Sequence changes in a minibinder against methylated-DNA--[protein]-cysteine S-methyltransferase

The target was methylated-DNA--[protein]-cysteine S-methyltransferase from Gammaproteobacteria.

Target sequence: MVNRNYQKIWKVVTLIPEGNIASYGQVADLAGLPGNARLVGRALGRAPAELSLPWHRVVNARRQIAFPVGSAQYQRQKARLAAEGVVFTGRSIPSRFRWQPDLGVLLWQLEY

Starting binder, 84 residues: SRREEIRRQFPRLARVFEENRRSKRRALLRQVRADAGLDNVDDDFDYDDPSNFTPAIQRRADELMREAWRSFEREFERRLRANQ

The predicted pose of the binder on its target:
Amino acid sequence: MVNRNYQKIWKVVTLIPEGNIASYGQVADLAGLPGNARLVGRALGRAPAELSLPWHRVVNARRQIAFPVGSAQYQRQKARLAAEGVVFTGRSIPSRFRWQPDLGVLLWQLEY
Amino acid sequence: SRREEIRRQFPRLARVFEENRRSKRRALLRQVRADAGLDNVDDDFDYDDPSNFTPAIQRRADELMREAWRSFEREFERRLRANQ
């Protein structure tokens, strides 16, 4: 029962490079699902384990981890990002870590 | 032409590129706003309303769209040569 829109989202997320981050809205736009940032959040929670989806690279529009501070999910995401060399300034990640794909090249990788 | 050849050999990708223009424009406007330090808004910001963007941001997004088309065509040429 895999949603076609989930598959589009998972493909985009898989393409976020190590050491980069993308927002939920950015992922939705690149997946061809404009305005569907909340659907991205749901899709990340439903990814098959075998995809090894780099869900930790998706953050909110303010470049912050969306989970509550102090939660286990917050700590896991922060640890995985730190292992990739991502630096936090307070709760935020500096803009230099933002994924800036070449849109023309990205379309060939998405295989729509 | 190059565009006709792309449409013939990769009709699905060409169709996606053309049909998802709104999504691509939103992605580029989001990127330009982020580069300008204006990326602290929630996803309810209306990226489809051109009055929400300064002329400078609109010009930069137009530049990025043109660069994206050129990059798309260069990648097409690379893939054709790799298959020959």

Structures and outcomes were computed rather than measured, with each change judged from its predicted interface.

1. As a result of Arg79Trp in the starting binder, which served as the first template, predicted affinity fell sharply. Arg79, in helix 2, had rested against target Trp108. The mutant could not be placed reliably on the target, so it offered no new contacts to examine. Arginine can lay its flat, charged end over an indole ring, and a rigid tryptophan may have been unable to take over that arrangement. The template was kept.

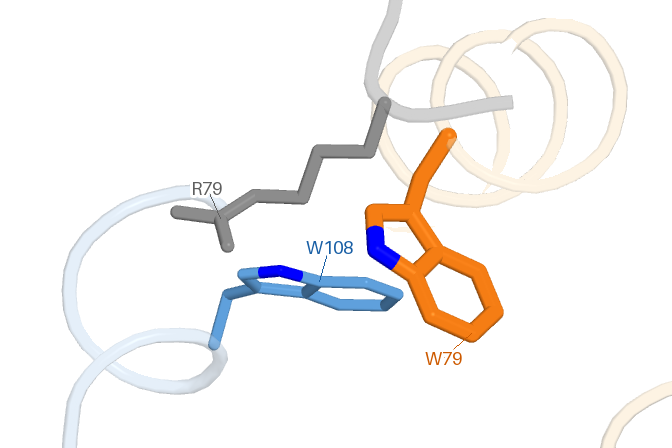
Binder Arg79Trp beside target Trp108, with the old side chain in gray, the new one in orange and the target in blue. Here and below, any dashes link polar atoms that lie close in one sampled model; a bond that most other predictions lack is treated as absent in the text.

2. Carrying Phe72Asp, the binder was predicted to bind far worse than the template. From helix 2, Phe72 had lain against target Gly104, Leu107 and Trp108, with a hydrogen bond from its backbone to Trp108. No dependable binding arrangement emerged for the mutant, which was dropped. A carboxylate on this nonpolar patch would probably have had to shed its water without finding a compensating partner.

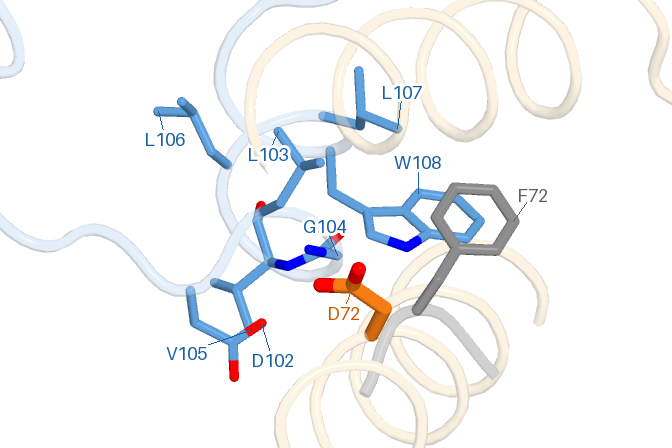
Phe72Asp laid onto the template's pose, with target residues Asp102 through Trp108.

3. Gln31Asn was evaluated, and this mutant was expected to bind about as strongly as the template. Gln31, in helix 1, had only grazed target Arg98, Gln100 and Pro101. The shorter asparagine formed a hydrogen bond to Arg98. That bond may simply have replaced equivalent ones to water, giving little net benefit. The template retained Gln31.

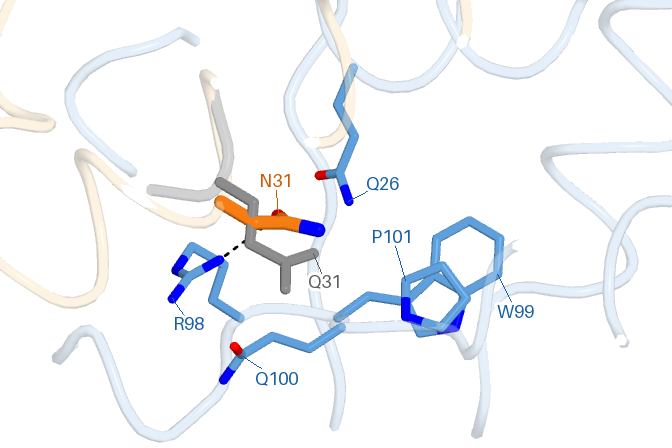
Gln31Asn with target Gln26, Arg98, Gln100 and Pro101.

4. As a result of Phe76Gly, modelled affinity increased. The phenyl ring in helix 2 had leaned on target Trp108, whereas glycine made only marginal contact with it. The contacts did not explain the gain, since the replacement removed packing and glycine generally makes a helix less stable. This mutant became the template, carrying Gly76 forward.

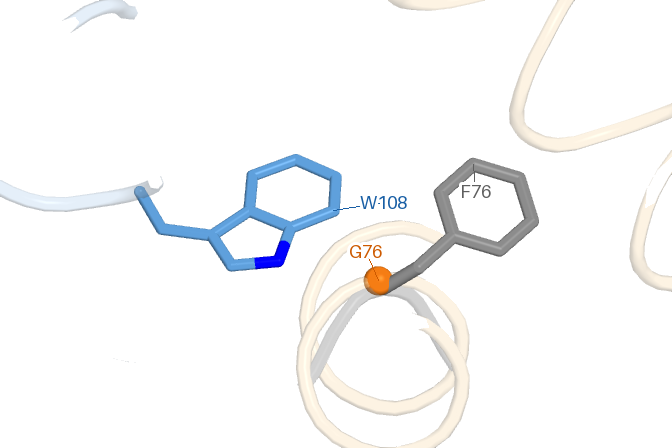
Phe76Gly beside target Trp108.

5. Carrying Asn40Asp, the binder was computed to bind worse than the template. Asn40, in the binder's loop, had scarcely reached target Arg62. Aspartate hydrogen-bonded to target Ser23 and settled against target Ala61, with a bond between their backbones. Binder Gln31 and Asp35 also picked up contacts with target Gln100. However, binder Arg30 lost its hydrogen bond to the backbone of target Gly25, and binder Asp42 lost its salt bridge to target Arg62. The losses apparently outweighed the gains, and Asn40 stayed.

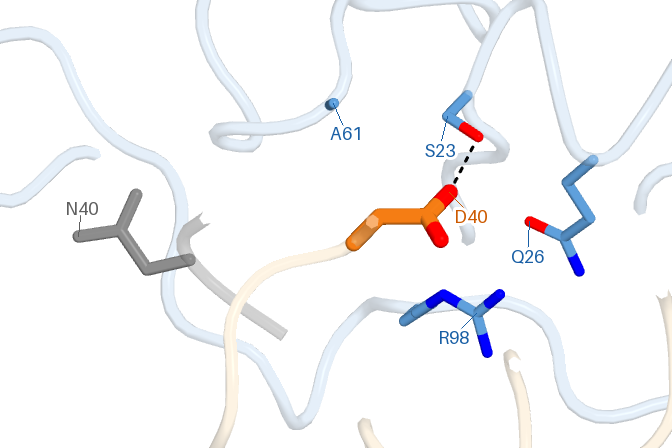
Asn40Asp, with the old binder laid onto the new pose, near target Ser23, Gln26, Ala61 and Arg98.

6. Binder Ser23Asn was evaluated, and the mutant was predicted to bind much more weakly than the template. This helix 1 serine had fitted against Gly32 and Pro34 in a target loop. Asparagine kept only the Pro34 contact, and the neighboring binder residue Arg22 lost its own contact with that proline. The close approach to the loop probably left too little room for a larger side chain. The serine was retained.

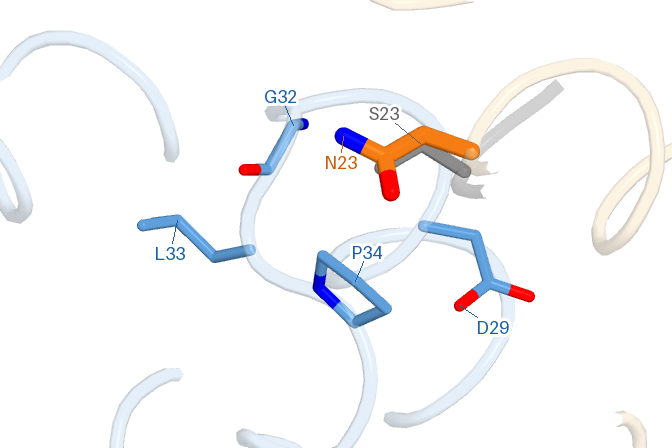
Binder Ser23Asn with target Asp29, Gly32, Leu33 and Pro34.

7. As a result of Ala27Arg, computed affinity dropped steeply. Ala27, in helix 1, had been in light contact with target Asp29 and Leu30. Although the nearby aspartate might have offered arginine a partner, the mutant yielded no trustworthy complex and was set aside. The cause remained uncertain, but one possibility was that a positive charge was poorly accommodated beside target Leu30 and between binder Arg26 and Arg30.

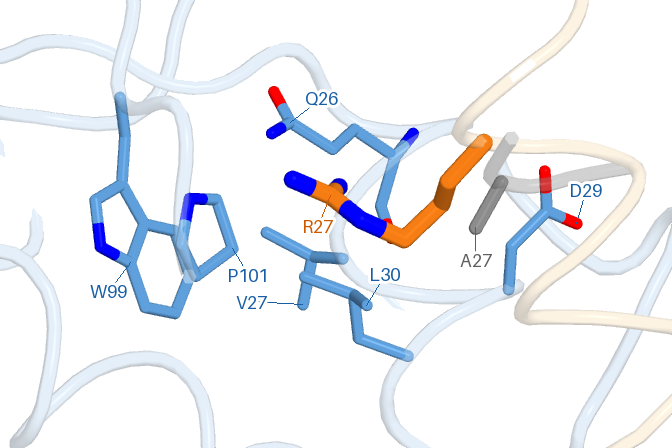
Ala27Arg laid onto the template's pose, near target Gln26, Asp29, Leu30 and Pro101.

8. Carrying Gly76Tyr, the binder was expected to bind much like the template. Tyrosine restored aromatic packing against target Trp108, which glycine had hardly touched. Because this ring was tolerated, the earlier benefit of removing phenylalanine could not be put down simply to relief of crowding. Contact with Trp108 from this position seemed dispensable, and Gly76 remained.

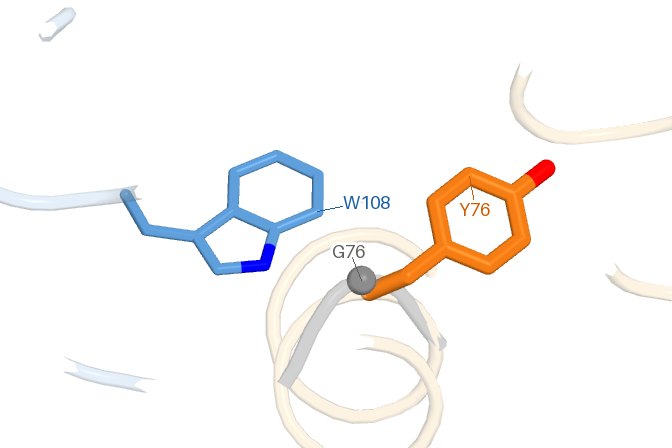
Gly76Tyr beside target Trp108.

9. Phe72Asn was evaluated, and its modelled binding was far weaker than the template's. Where phenylalanine had covered target Gly104, Leu107 and Trp108, asparagine left the binder without a well-defined position on the target. Since a neutral amide fared badly just as aspartate had, charge alone was an unlikely explanation. The loss of a sizeable hydrophobic side chain fitted both results. The template was unchanged.

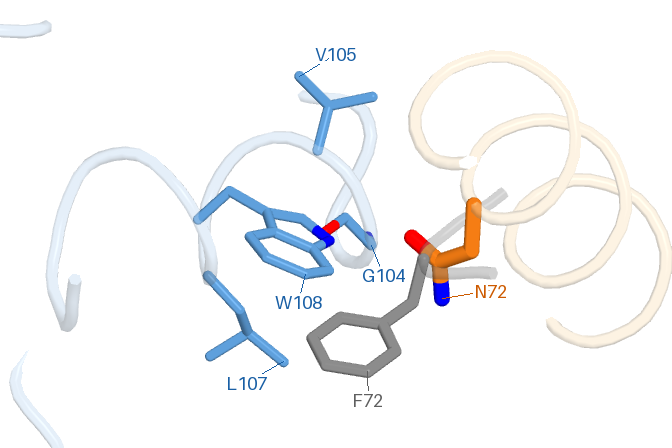
Phe72Asn laid onto the template's pose, with target Gly104, Val105, Leu107 and Trp108.

10. As a result of Arg30Lys, predicted affinity decreased greatly. Arg30, in helix 1, had formed a salt bridge with target Asp29, lain along Gly25 and Gln26, and hydrogen-bonded to the Gly25 backbone. Lysine preserved the charge, yet no reliable complex was obtained. The site probably depended on arginine's longer reach and its guanidinium group, which can engage a carboxylate and a backbone carbonyl together. Arg30 was kept.

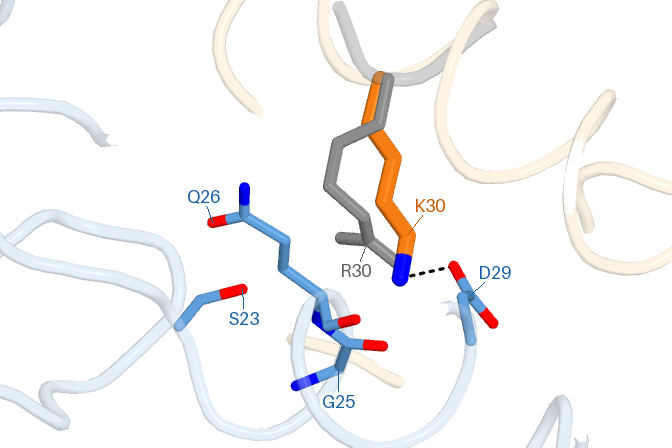
Arg30Lys with target Ser23, Gly25, Gln26 and Asp29.

11. Carrying Ser71Tyr, the binder was predicted to bind worse than the template. Ser71, in helix 2, had hydrogen-bonded to target Asp102. Tyrosine exchanged that bond for packing against target Gly104, Val105 and Trp108, while binder Ala27 and Gln31 gained contact with target Leu30 and Gln100, respectively. Elsewhere the binder lost the Arg22 contact with target Pro34, the Arg30 hydrogen bond to target Gly25 and the Asp42 salt bridge to target Arg62. The bulky ring may have shifted the binder away from these partners, and it was not adopted.

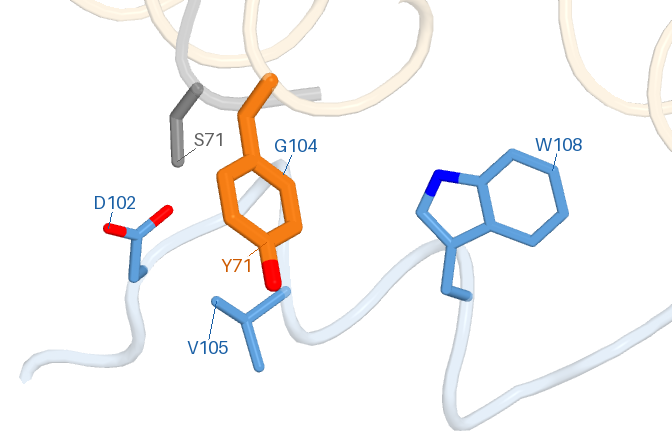
Ser71Tyr with target Asp102, Gly104, Val105 and Trp108.

12. Lys24Phe was evaluated, and this mutant was computed to bind far more strongly than the template. In the template, this helix 1 lysine had packed only against target Leu103. Phenylalanine reached Leu30, Leu103 and Leu107 together. Binder Arg12 and Ser23 also gained hydrogen bonds to the backbones of target Tyr112 and Asp29, respectively, and binder Val16 came against Tyr112. A nonpolar ring probably suited the leucine cluster much better than a charged side chain, helping to seat the rest of the helix. The mutant, with Phe24 and Gly76, became the template.

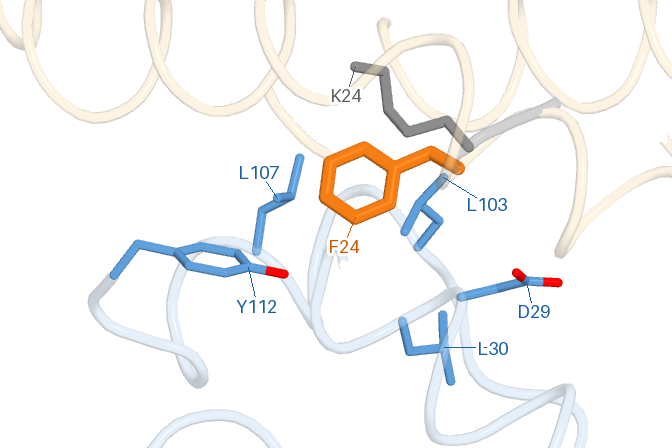
Lys24Phe with target Asp29, Leu30, Leu103, Leu107 and Tyr112.

13. With Val41Ile, expected affinity held about level. Valine, in the binder's loop, had only brushed target Ala61 and Arg62, and isoleucine did the same. The extra carbon apparently found no useful surface to cover at this position, so the template kept Val41.

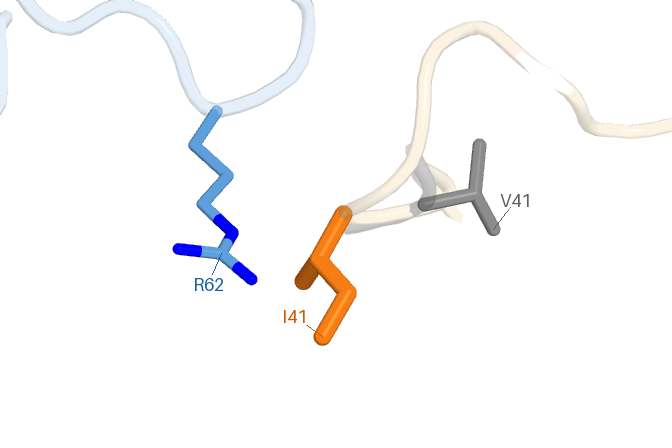
Val41Ile beside target Arg62.

14. Carrying Phe72Leu, the binder was predicted to bind better than the template. Leucine preserved the packing against target Gly104, Leu107 and Trp108, as well as the backbone hydrogen bond to Trp108. In helix 1, binder Ile6 and Gln9 gained contact with target Trp108 and binder Leu13 with target Leu107, although binder Leu28 parted from target Leu103. Unlike aspartate and asparagine, leucine kept the position hydrophobic, and its smaller size may have let helix 1 close in. Leu72 joined Phe24 and Gly76 in the new template.

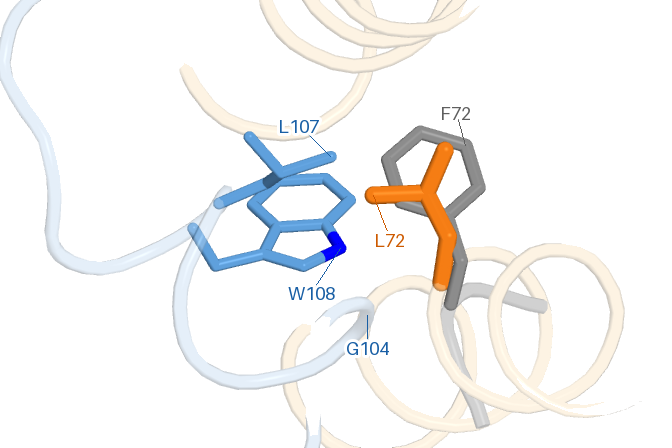
Phe72Leu with target Gly104, Leu107 and Trp108.

15. Leu13Arg was evaluated, and its modelled binding was about as strong as the template's. Leu13 had sat against target Leu107 and Trp108. Arginine kept the Trp108 contact and hydrogen-bonded to the backbones of target Leu107 and Leu110. Binder Leu28 regained target Leu103, but binder Arg12 lost its bond to the target Tyr112 backbone. These exchanges seemed to cancel, and Leu13 stayed.

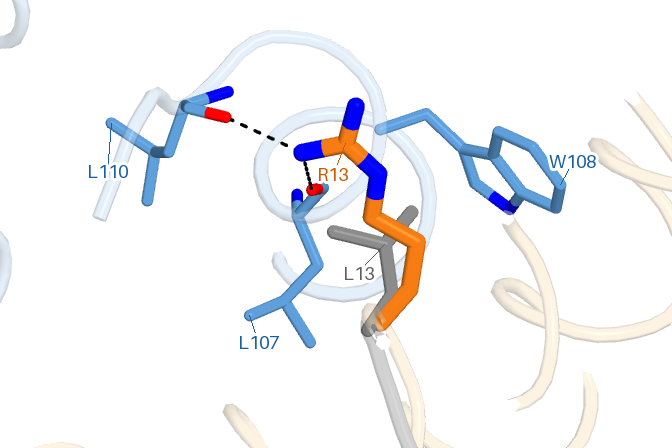
Leu13Arg with target Leu107, Trp108 and Leu110.

16. After the Val16Tyr replacement, predicted affinity was essentially unchanged. Val16, in helix 1, had met target Tyr112, and tyrosine kept that contact while extending to target Leu107. There appeared to be room for a ring, but it may have added little because binder Leu13, Phe17, Phe24 and Leu72 already contacted that leucine. The replacement was not carried forward.

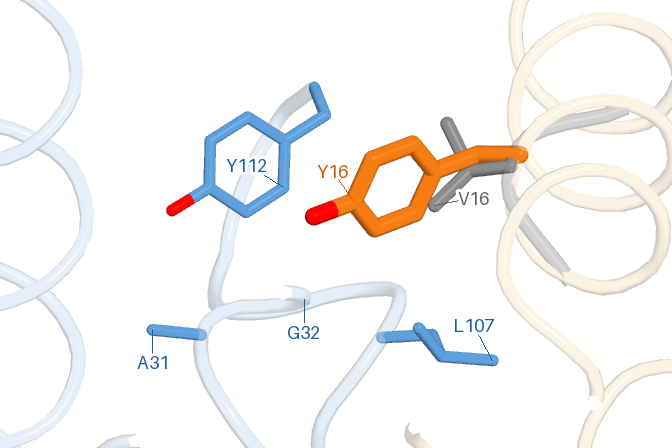
Val16Tyr with target Ala31, Gly32, Leu107 and Tyr112.

17. Carrying Ala27Tyr, the binder was computed to bind about as well as the template. Ala27 by now rested on target Leu30. Tyrosine spread across target Gln26, Leu30 and Pro101 and hydrogen-bonded to the Pro101 backbone, while binder Gln31 gained a hydrogen bond to target Arg98. The contacts did not show why these additions brought no gain. Tolerance of tyrosine suggested that size alone had not been arginine's problem here, although the two were tried on different templates. Ala27 was retained.

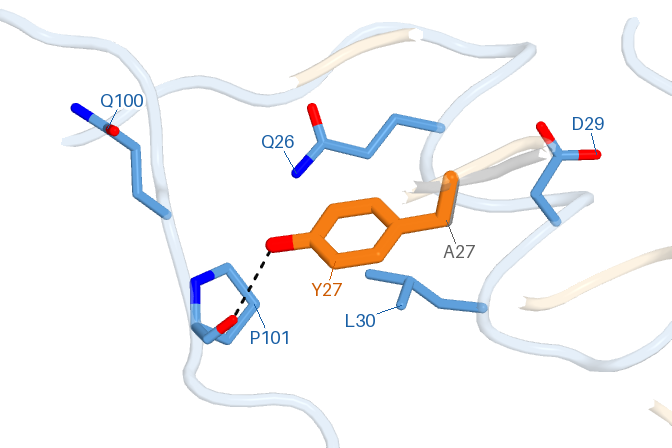
Ala27Tyr with target Gln26, Asp29, Leu30, Gln100 and Pro101.

The best design overall was mutant 14, which combined Lys24Phe, Phe72Leu and Phe76Gly and was predicted to bind far better than the starting binder.

Final sequence: SRREEIRRQFPRLARVFEENRRSFRRALLRQVRADAGLDNVDDDFDYDDPSNFTPAIQRRADELMREAWRSLEREGERRLRANQ

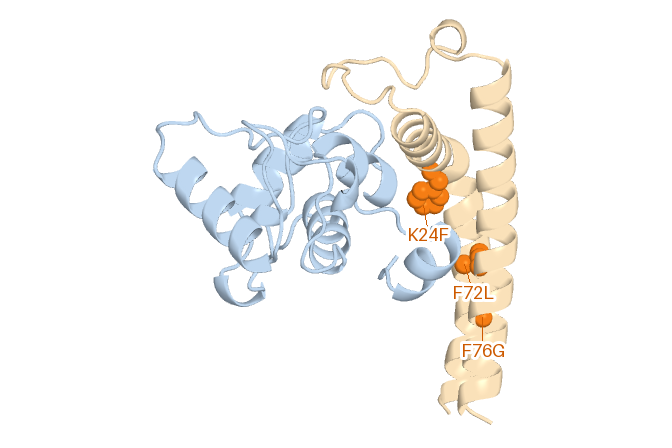
The final complex, with the target in pale blue, the binder in pale orange and the side chains that differ from the start as orange spheres.

Against this target, the predictions favored a hydrophobic binder face covering target Leu30, Leu103, Leu107 and Trp108. Binder position 24 did much better with phenylalanine spanning the leucines than with lysine. Position 72 called for a nonpolar side chain, with leucine preferred to phenylalanine and both aspartate and asparagine strongly disfavored. Binder Ile6, Phe10, Leu13, Phe17 and Ala68 also lined this face. Beside target Trp108, arginine was much preferred to tryptophan at binder position 79. Position 76 needed no ring, as glycine outperformed phenylalanine and roughly matched tyrosine.

Around that face, the predictions favored closely fitted polar residues: arginine rather than lysine at binder position 30 for target Gly25 and Asp29, a small serine at 23 against target Gly32 and Pro34, and serine rather than tyrosine at 71 for target Asp102. In the final model, binder Arg26 also paired with target Asp29, and binder Asp35, Asp39 and Asp42 paired with target Arg98, Arg63 and Arg62, respectively, though these binder residues were never varied.

The predictions also argued against arginine at binder position 27 and aspartate at 40, and were indifferent to the replacements tried at 13, 16, 31 and 41. Additional contacts were not enough in themselves. The largest predicted gain came from matching a nonpolar side chain to the target's leucine cluster while the surrounding hydrogen bonds and salt bridges stayed intact.